The target is an HTH arsR-type domain-containing protein from Actinomycetes, possibly a single domain of it.

Target sequence: MLPEPEVDEIELPAVLFALSDPFRLAIVSALRDGGERPSGELAGDTPKSTHSHHLRTLREAGVTRTRQVGTRCMISLRADALHARFPGLLDAVLTATPVTA

Starting antibody Fv, numbered sequentially along each chain: VH: QVQLQESGPGLVKPSETLSLTCTVSGGSVSSGNWSWIRQPPGKGLEWIGYIIQGVIKNYNPSLKSRVTISVDTAKNQFSLNLNSVTAADTAVYYCARQEDVTIGPGLHYEIMSVWGQGTPVTVSS VL: DIVMTQSPLSLPVTPGEPASMSCRSSQSLLGSNGYNYLDWYLQKPGQSPQLLIYLASNRASGVSDRFSGSGSGTNFTLKISRVEAEDVGVYYCMQSHQLPRTFGPGTKVDIK

Structure prediction before any mutation:
Amino acid sequence: MLPEPEVDEIELPAVLFALSDPFRLAIVSALRDGGERPSGELAGDTPKSTHSHHLRTLREAGVTRTRQVGTRCMISLRADALHARFPGLLDAVLTATPVTA
Amino acid sequence: QVQLQESGPGLVKPSETLSLTCTVSGGSVSSGNWSWIRQPPGKGLEWIGYIIQGVIKNYNPSLKSRVTISVDTAKNQFSLNLNSVTAADTAVYYCARQEDVTIGPGLHYEIMSVWGQGTPVTVSS
Amino acid sequence: DIVMTQSPLSLPVTPGEPASMSCRSSQSLLGSNGYNYLDWYLQKPGQSPQLLIYLASNRASGVSDRFSGSGSGTNFTLKISRVEAEDVGVYYCMQSHQLPRTFGPGTKVDIK
């Protein structure tokens, strides 16, 4: 299992990049209660390799936590860490309304 | 205030495809989390599946081989297709929106507090 | 699938008196985050279900404080402090801990 950054190692540009994709935003939305979900419930219709890339991007940015239980990977949001580093960031990103062009 | 209205045929023949549409008003279908639930006559409720933010779909395993949920952003609708129906699929079908409630710093729980009126579907020859 | 059971299945009530009903799950609904993933719904005759309680004990917006939920793990209770005629219907518990989301069979509340 790949390591996750310590709270002090979480960097804003990496977090913003991880949250810049509509699919990764949907993953974060599904985890907003701070609970765990099996990685398979977060896949949608994406190819397996693309889904693994999305999860890795979120994990390496410090947005999500992965806990292995047998053959399953349980994914949860690192909400406490993100709030400690960037108060209010996650709520602002997830509640942002698209501007009509 | 989001409002939901189911529409579709009330009668479907066995082996055909049931197609239902939920029209969303007061909000955007692409930015929400949407569910389908059904209730056979005189019985309890069964969760069919949901779509999160228009992209993440999960279905009840009992229906997964036959069911598709999709979004039409142009019409602000989401839909249910259920293939190869039998009499067991006779039910009232509900669409629902999950609304977020704050439960902590940066944490929200999704509740199904907005439901359509339901649309009865009978599967019969 | 997490199996939900409810008791009693039929609950005759007298207006003005308290009422209580139970919900059990085949697996714990307590998440690692400390929340119990159990919601309660009321379906009044001829209507769509309406949310009453979420996460075991939180009242949904607009729900009378006559309703309260409690419990943890596998055992949950919904109470009505003073039953009113408008409380008639079928009460369902639902777990949101795992997919598929599953409902109990319902407790039908009727006036005696």
């Amino acid at each position: 299992m790949l390591p996750e950054p310590e709270v002090d190692e979480i960097e804003l540009p990496a977090v913003l990049f991880a949250l810049s994709d509509p699919f990764r935003l949907a993953i974060v939305s599904a985890l907003r209660d701070g609970g765990e979900r099996p990685s398979g419930e977060l896949a949608g219709d994406t190819p397996k390799s693309t889904h693994s890339h999305h999860l890795r991007t979120l994990r390496e940015a410090g947005v999500t936590r992965t806990r292995q239980v047998g053959t399953r990977c349980m994914i949860s949001l690192r909400a406490d860490a993100l709030h400690a580093r960037f108060p209010g960031l996650l709520d602002a990103v997830l509640t942002a309304t698209p501007v009509t062009a | 205030q989001v409002q939901l209205q189911e529409s579709g045929p009330g009668l479907v023949k066995p082996s055909e495809t049931l197609s239902l549409t939920c029209t969303v008003s007061g909000g955007s279908v692409s930015s929400g989390n949407w569910s389908w639930i059904r209730q056979p006559p005189g019985k309890g409720l069964e969760w069919i599946g949901y779509i999160i933010q228009g992209v993440i779909k999960n279905y009840n395993p009992s229906l997964k081989s036959r069911v598709t949920i999709s979004v039409d952003t142009a019409k602000n609708q989401f839909s249910l297709n259920l293939n190869s129906v039998t009499a067991a699929d006779t039910a009232v079908y509900y669409c629902a929106r999950q609304e977020d409630v704050t439960i902590g710093p940066g944490l929200h729980y999704e509740i199904m507090s907005v439901w359509g009126q339901g649309t009865p579907v009978t599967v019969s020859s | 699938d997490i199996v939900m059971t409810q008791s009693p299945l039929s609950l005759p009530v007298t207006p003005g008196e308290p009422a209580s009903m139970s919900c059990r799950s085949s697996q714990s609904l307590l998440g690692s985050n400390g929340y119990n993933y159990l919601d309660w719904y009321l379906q009044k005759p001829g209507q769509s279900p309406q949310l009453l309680i979420y996460l075991a004990s939180n009242r949904a917006s607009g729900v009378s404080d006559r309703f309260s939920g409690s419990g943890s793990g596998t055992n949950f209770t919904l109470k009505i402090s003073r039953v009113e005629a408008e409380d008639v219907g079928v009460y369902y518990c639902m777990q949101s801990h795992q997919l598929p989301r599953t409902f109990g069979p319902g407790t039908k509340v009727d006036i005696k």

All structures and binding outcomes here are computed predictions, and none has been tested experimentally.

The first variant, VH Pro105Arg + Leu107Trp, alters CDR-H3 residues that rest against the target's His83 and Ala79, respectively. It yields a binder predicted to grip about as firmly as the starting design, which remains the incumbent. VH Arg105 only grazes target Asp91, while VH Trp107 spreads over target Arg32, Asp33, Gly34, Leu77, Ala79 and Leu94. A wider footprint evidently need not bring a gain.

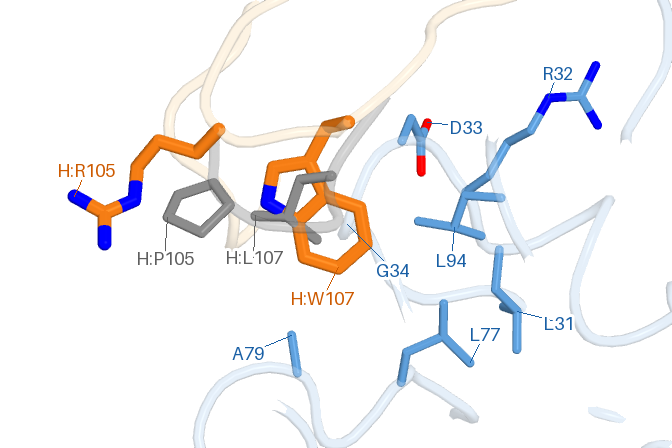
VH Pro105Arg + Leu107Trp near target Arg32, Leu77, Ala79 and Leu94, with old side chains gray, new ones orange and target residues blue. Each close-up shows one of several predicted models, with close polar atoms joined by dashes; only those that persist from model to model count as bonds in the text.

VH Asp100Leu + VL Leu99Ile replaces a salt bridge to target Arg32 and a side chain lying against target Glu41. The pair is expected to leave binding essentially as is and is not kept. VL Ile99 still meets Glu41, and VH Leu100 lies along Arg32, where nonpolar contact may compensate for the lost charge pair.

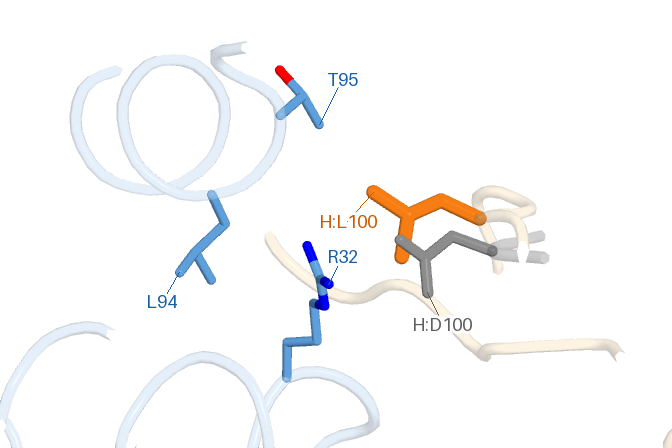
VH Asp100Leu beside target Arg32, Leu94 and Thr95.

VH Pro105Asn + VL Tyr37Trp changes the proline at target His83 and a CDR-L1 tyrosine hydrogen-bonded to target Asp33. This variant probably binds far less strongly than the incumbent. No reliable pose emerges, so its contacts are unknown. Tryptophan is bulkier and lacks the tyrosine hydroxyl, which could disturb the Asp33 site, but neither change is tested alone.

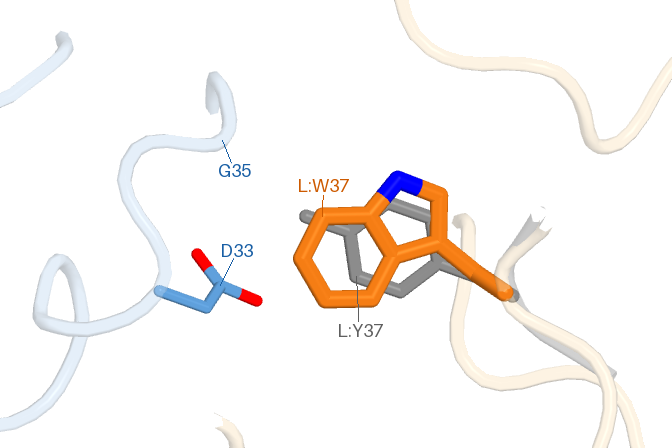
VL Tyr37Trp, overlaid on the incumbent's pose, with target Asp33 and Gly35.

VH Ile56Leu + His108Phe involves two sites. The CDR-H2 isoleucine sits among target Phe23, Ala26, Ile27 and Leu42, while the CDR-H3 histidine pairs its backbone with target Arg32 and Asp33 and hydrogen-bonds to target Asp91. Predicted affinity goes up, and the variant becomes the incumbent. VH Leu56 keeps the same hydrophobic partners. VH Phe108 retains the backbone pairing and trades the Asp91 bond for contact with target Thr95. Better nonpolar fit at either site could account for the gain.

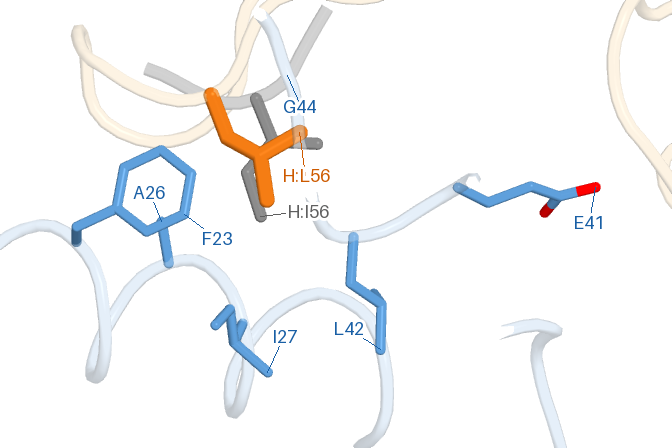
VH Ile56Leu among target Phe23, Ala26, Ile27 and Leu42.

VH Gly106Ile + Leu107Gly shifts bulk along CDR-H3, where the glycine skims target Arg32, Asp91 and Leu94 and the leucine skims target Arg32 to Gly34. Judged against the incumbent, it confers diminished predicted binding. Both new residues touch the target only lightly, so the contacts explain little. Moving the glycine may disfavor the loop's bound shape.

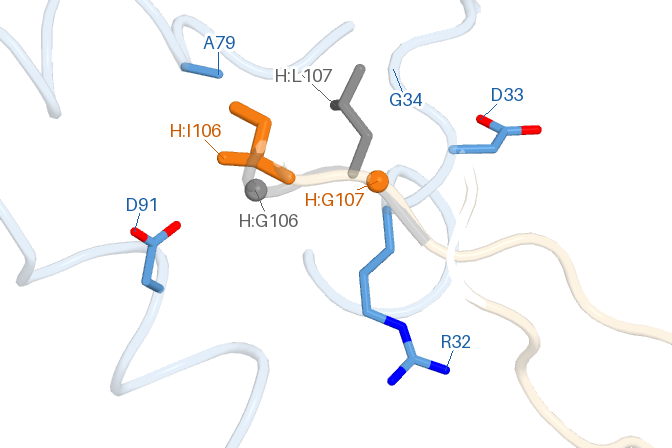
VH Gly106Ile + Leu107Gly near target Arg32, Asp33, Ala79 and Asp91.

VH Ser31Leu + Phe108Glu replaces a CDR-H1 serine touching target Pro98 and the ring lying against target Arg32 and Thr95. The resulting binder is predicted to grip much less firmly than the incumbent, and the model cannot place it with confidence. A carboxylate may be poorly suited to a site near target Leu94 and Asp91, although the leucine could also contribute.

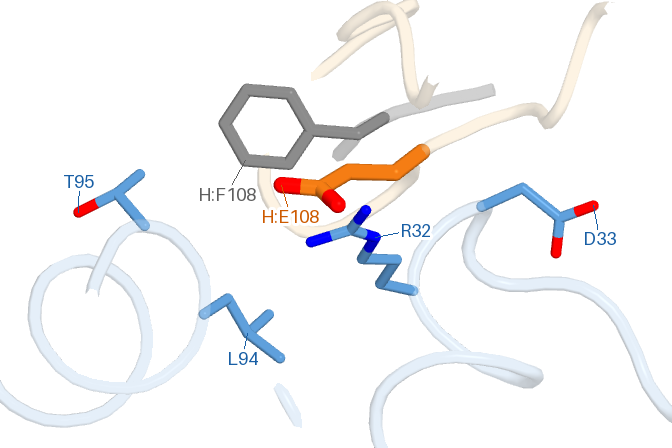
VH Phe108Glu, overlaid on the incumbent's pose, with target Arg32, Asp33, Leu94 and Thr95.

VH Leu56Phe + Leu107Asp changes the leucine in the target's Phe23 patch and the one in slight contact with target Arg32 to Gly34. It is expected to weaken binding greatly, and no dependable pose is obtained. The ring may be too large for the patch, or the aspartate may be repelled by target Asp33.

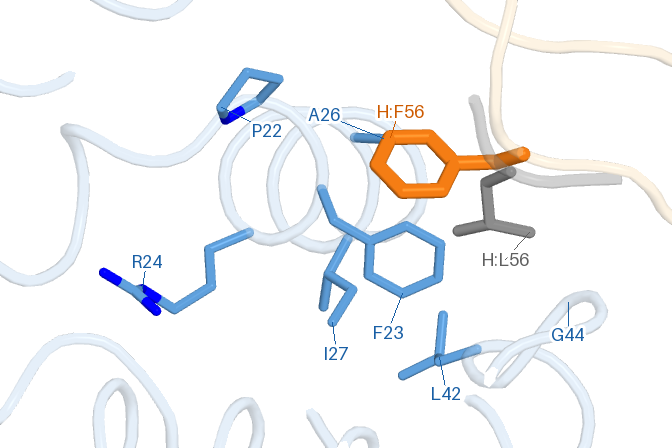
VH Leu56Phe, overlaid on the incumbent's pose, with target Phe23, Ala26, Ile27 and Leu42.

VH Phe108Val + Glu110Phe removes the ring at target Arg32 and Thr95 and a glutamate that just reaches target Ser29 and Arg32. This variant probably binds about as strongly as the incumbent, which stays. VH Val108 preserves the backbone pairing, and VH Phe110 settles against Ser29 and Arg32, but the salt bridge from VH Asp100 disappears. Gains and losses may cancel.

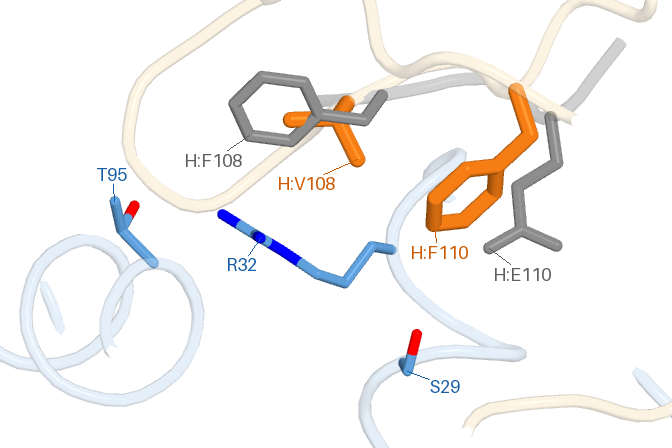
VH Phe108Val + Glu110Phe with target Ser29, Arg32 and Thr95.

VH Ser31Arg + Trp34Asn alters two CDR-H1 residues, the serine at target Pro98 and a tryptophan with no lasting target contact. Under these changes, computed affinity rises, and both are carried forward. VH Arg31 reaches target Thr97 as well as Pro98, suggesting that a long side chain suits this C-terminal stretch. VH Asn34 also stays off the target, so any contribution from it is presumably indirect.

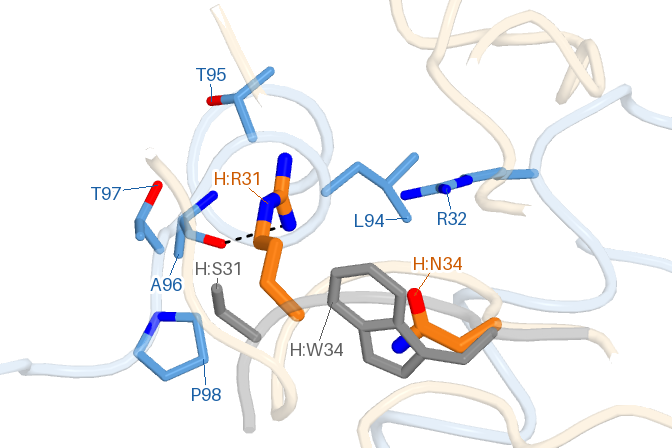
VH Ser31Arg + Trp34Asn with target Arg32 and Leu94 to Pro98.

VH Leu56Gln + Gly106Thr replaces the leucine in the hydrophobic patch and a glycine whose backbone now bonds to target Asp91. Relative to the incumbent, it confers sharply diminished predicted binding. VH Gln56 leaves target Phe23 and Ile27 and bonds to the backbone of target Leu42, while VH Thr106 touches target His83 instead of Asp91. Hydrogen bonds from VH Asn58 and VL Leu99 to target Glu41 also vanish. The new polar bond seems a poor substitute for filling the patch.

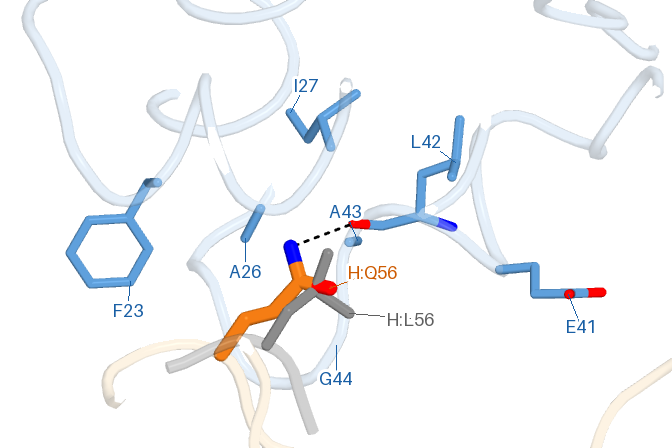
VH Leu56Gln with target Phe23, Ala26, Ile27 and Glu41 to Gly44.

VH Tyr109His + VL Asn33Tyr changes a tyrosine at the fringe of target Asp33 and an asparagine that bonds to the Asp33 backbone and touches target Gly34 and Gly35. It yields a binder modelled to grip far less firmly than the incumbent. VH His109 stays peripheral, while VL Tyr33 bonds to the backbone of target Leu77 instead. VL Tyr37 shifts its bond to the Asp33 backbone, and VL Leu99 loses its bond to target Glu41. The larger side chain plausibly disrupts this polar network.

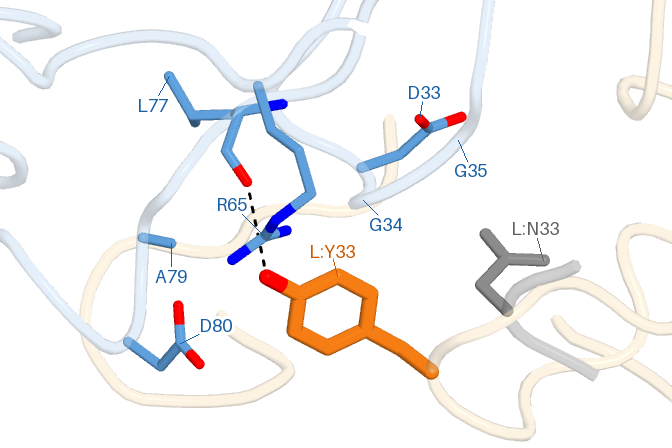
VL Asn33Tyr with target Asp33, Gly34, Gly35 and Leu77.

VH Gln53Leu + Val55Leu alters CDR-H2 residues facing a target helix, the glutamine at Ala26 and Ser29 and the valine at Phe23. Binding is expected to stay about the same, and neither change is kept. VH Leu53 meets target Leu25, Ala26 and Thr97, and VH Leu55 adds target Pro22. The edge of the patch appears to tolerate extra hydrophobic bulk without rewarding it.

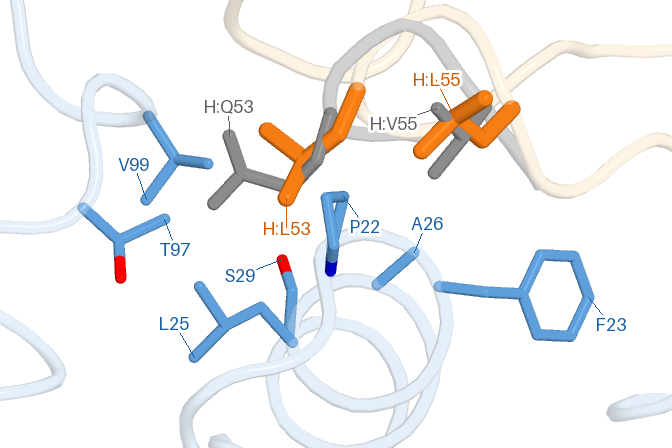
VH Gln53Leu + Val55Leu with target Pro22, Phe23, Leu25, Ala26 and Thr97.

VH Ser28Gly + Pro105Leu changes residues that only brush target Thr100 and Asp91, respectively. The variant probably binds about as strongly as the incumbent, which is retained. VH Gly28 makes no persistent contact, and VH Leu105 leans against target His83. Both positions seem peripheral.

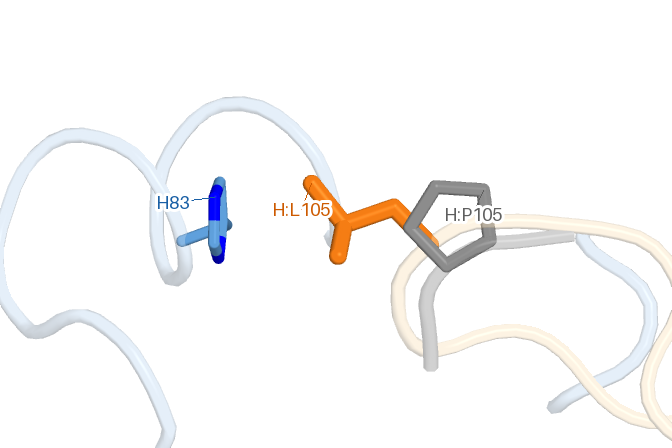
VH Pro105Leu beside target His83.

VH Gln53Asn + Ile103Leu shortens the amide at target Ala26 and Ser29 and reshapes a CDR-H3 side chain at target Asp33. Predicted affinity goes up, making this variant the incumbent. VH Asn53 keeps only Ala26, and VH Leu103 still meets Asp33. VH Pro105 and Leu107 regain contact with target His83 and Ala79, which may reflect better seating of CDR-H3. The changed residues' own contacts do not explain the gain.

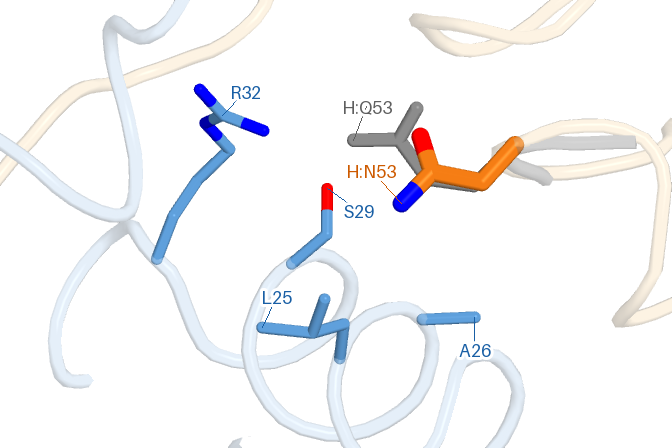
VH Gln53Asn with target Leu25, Ala26, Ser29 and Arg32.

VH Arg31Tyr + Leu103His replaces the leucine at target Asp33 and an arginine that, despite lying near target Arg32, now bonds to the backbone of target Leu94 and Ala96. Judged against the incumbent, it confers no appreciable change in predicted binding and is set aside. VH Tyr31 touches only target Pro98, and VH His103 has no stable contact. A new bond from VL Ser32 to target Glu36 may offset these losses.

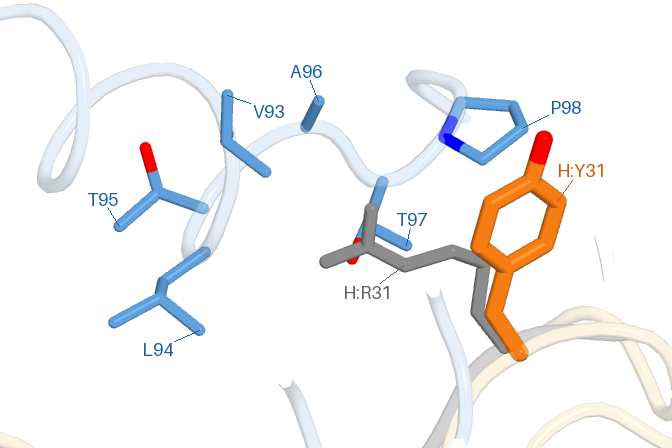
VH Arg31Tyr with target Val93 to Pro98.

VH Asn53Met + VL Leu99Lys changes the asparagine at target Ala26 and a CDR-L3 leucine that lies against target Glu41 and bonds to it through the backbone. The resulting binder is predicted to grip much less firmly than the incumbent. VH Met53 adds target Leu25, but VL Lys99 scarcely reaches Glu41 and forms no salt bridge. Since VH position 53 earlier accepted leucine, the loss at Glu41 is the likelier cause.

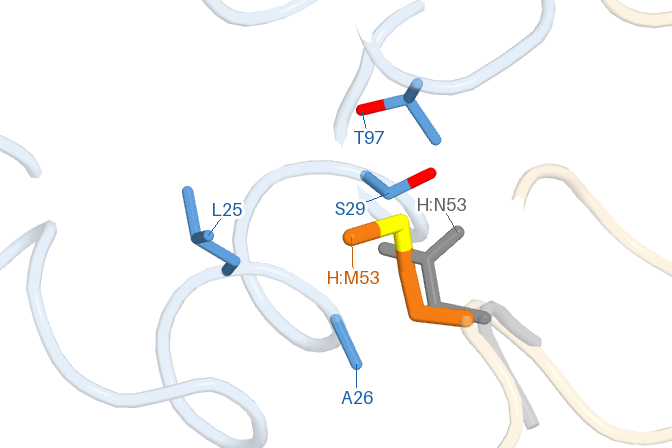
VH Asn53Met with target Leu25, Ala26, Ser29 and Thr97.

VH Asn53Ile + Leu56Phe replaces the asparagine at target Ala26 and the leucine in the Phe23 patch. It is expected to weaken binding severely. VH Ile53 moves to target Pro98, VH Phe56 exchanges target Ile27 for Ala43 and Gly44, and a salt bridge between VH Lys57 and target Asp45 breaks. Both variants with this phenylalanine fare badly, suggesting that the ring fits poorly and displaces CDR-H2.

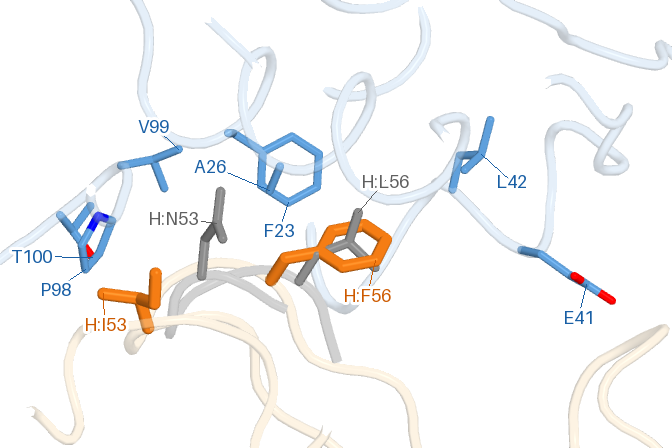
VH Asn53Ile + Leu56Phe with target Phe23, Ala26, Leu42 and Pro98.

The best design carries VH Ser31Arg + Trp34Asn + Gln53Asn + Ile56Leu + Ile103Leu + His108Phe, with VL unchanged. It is predicted to bind far better than the starting design, through a confidently modelled interface.

Final sequence: VH: QVQLQESGPGLVKPSETLSLTCTVSGGSVSRGNNSWIRQPPGKGLEWIGYIINGVLKNYNPSLKSRVTISVDTAKNQFSLNLNSVTAADTAVYYCARQEDVTLGPGLFYEIMSVWGQGTPVTVSS VL: DIVMTQSPLSLPVTPGEPASMSCRSSQSLLGSNGYNYLDWYLQKPGQSPQLLIYLASNRASGVSDRFSGSGSGTNFTLKISRVEAEDVGVYYCMQSHQLPRTFGPGTKVDIK

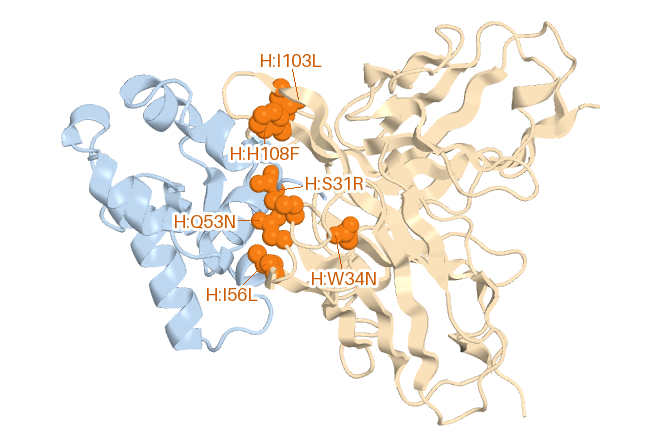
The final complex, with the target pale blue, the binder pale orange and side chains that differ from the start shown as orange spheres.

The predictions favor a branched aliphatic residue at VH 56, filling the target patch of Phe23, Ala26, Ile27 and Leu42. At VH 108 they favor a nonpolar side chain, with the backbone paired to target Arg32 and Asp33. They also favor keeping VL Asn33 and Tyr37 as hydrogen-bond partners for target Asp33, leucine or isoleucine at VL 99 against target Glu41, and glycine at VH 106. VH Arg31, Asn53 and Leu103 belong to improved variants, but these positions accept some alternatives, and the salt bridge from VH Asp100 appears replaceable.

Large predicted losses accompany phenylalanine or glutamine at VH 56, acidic residues at VH 107 or 108, bulkier residues at VL 33 or 37, and lysine at VL 99. Because every change is tested in a pair, these assignments remain inferences. Overall, the predictions favor close fit in the hydrophobic patch and intact hydrogen bonding around target Asp33 and Glu41 over added bulk at the edges.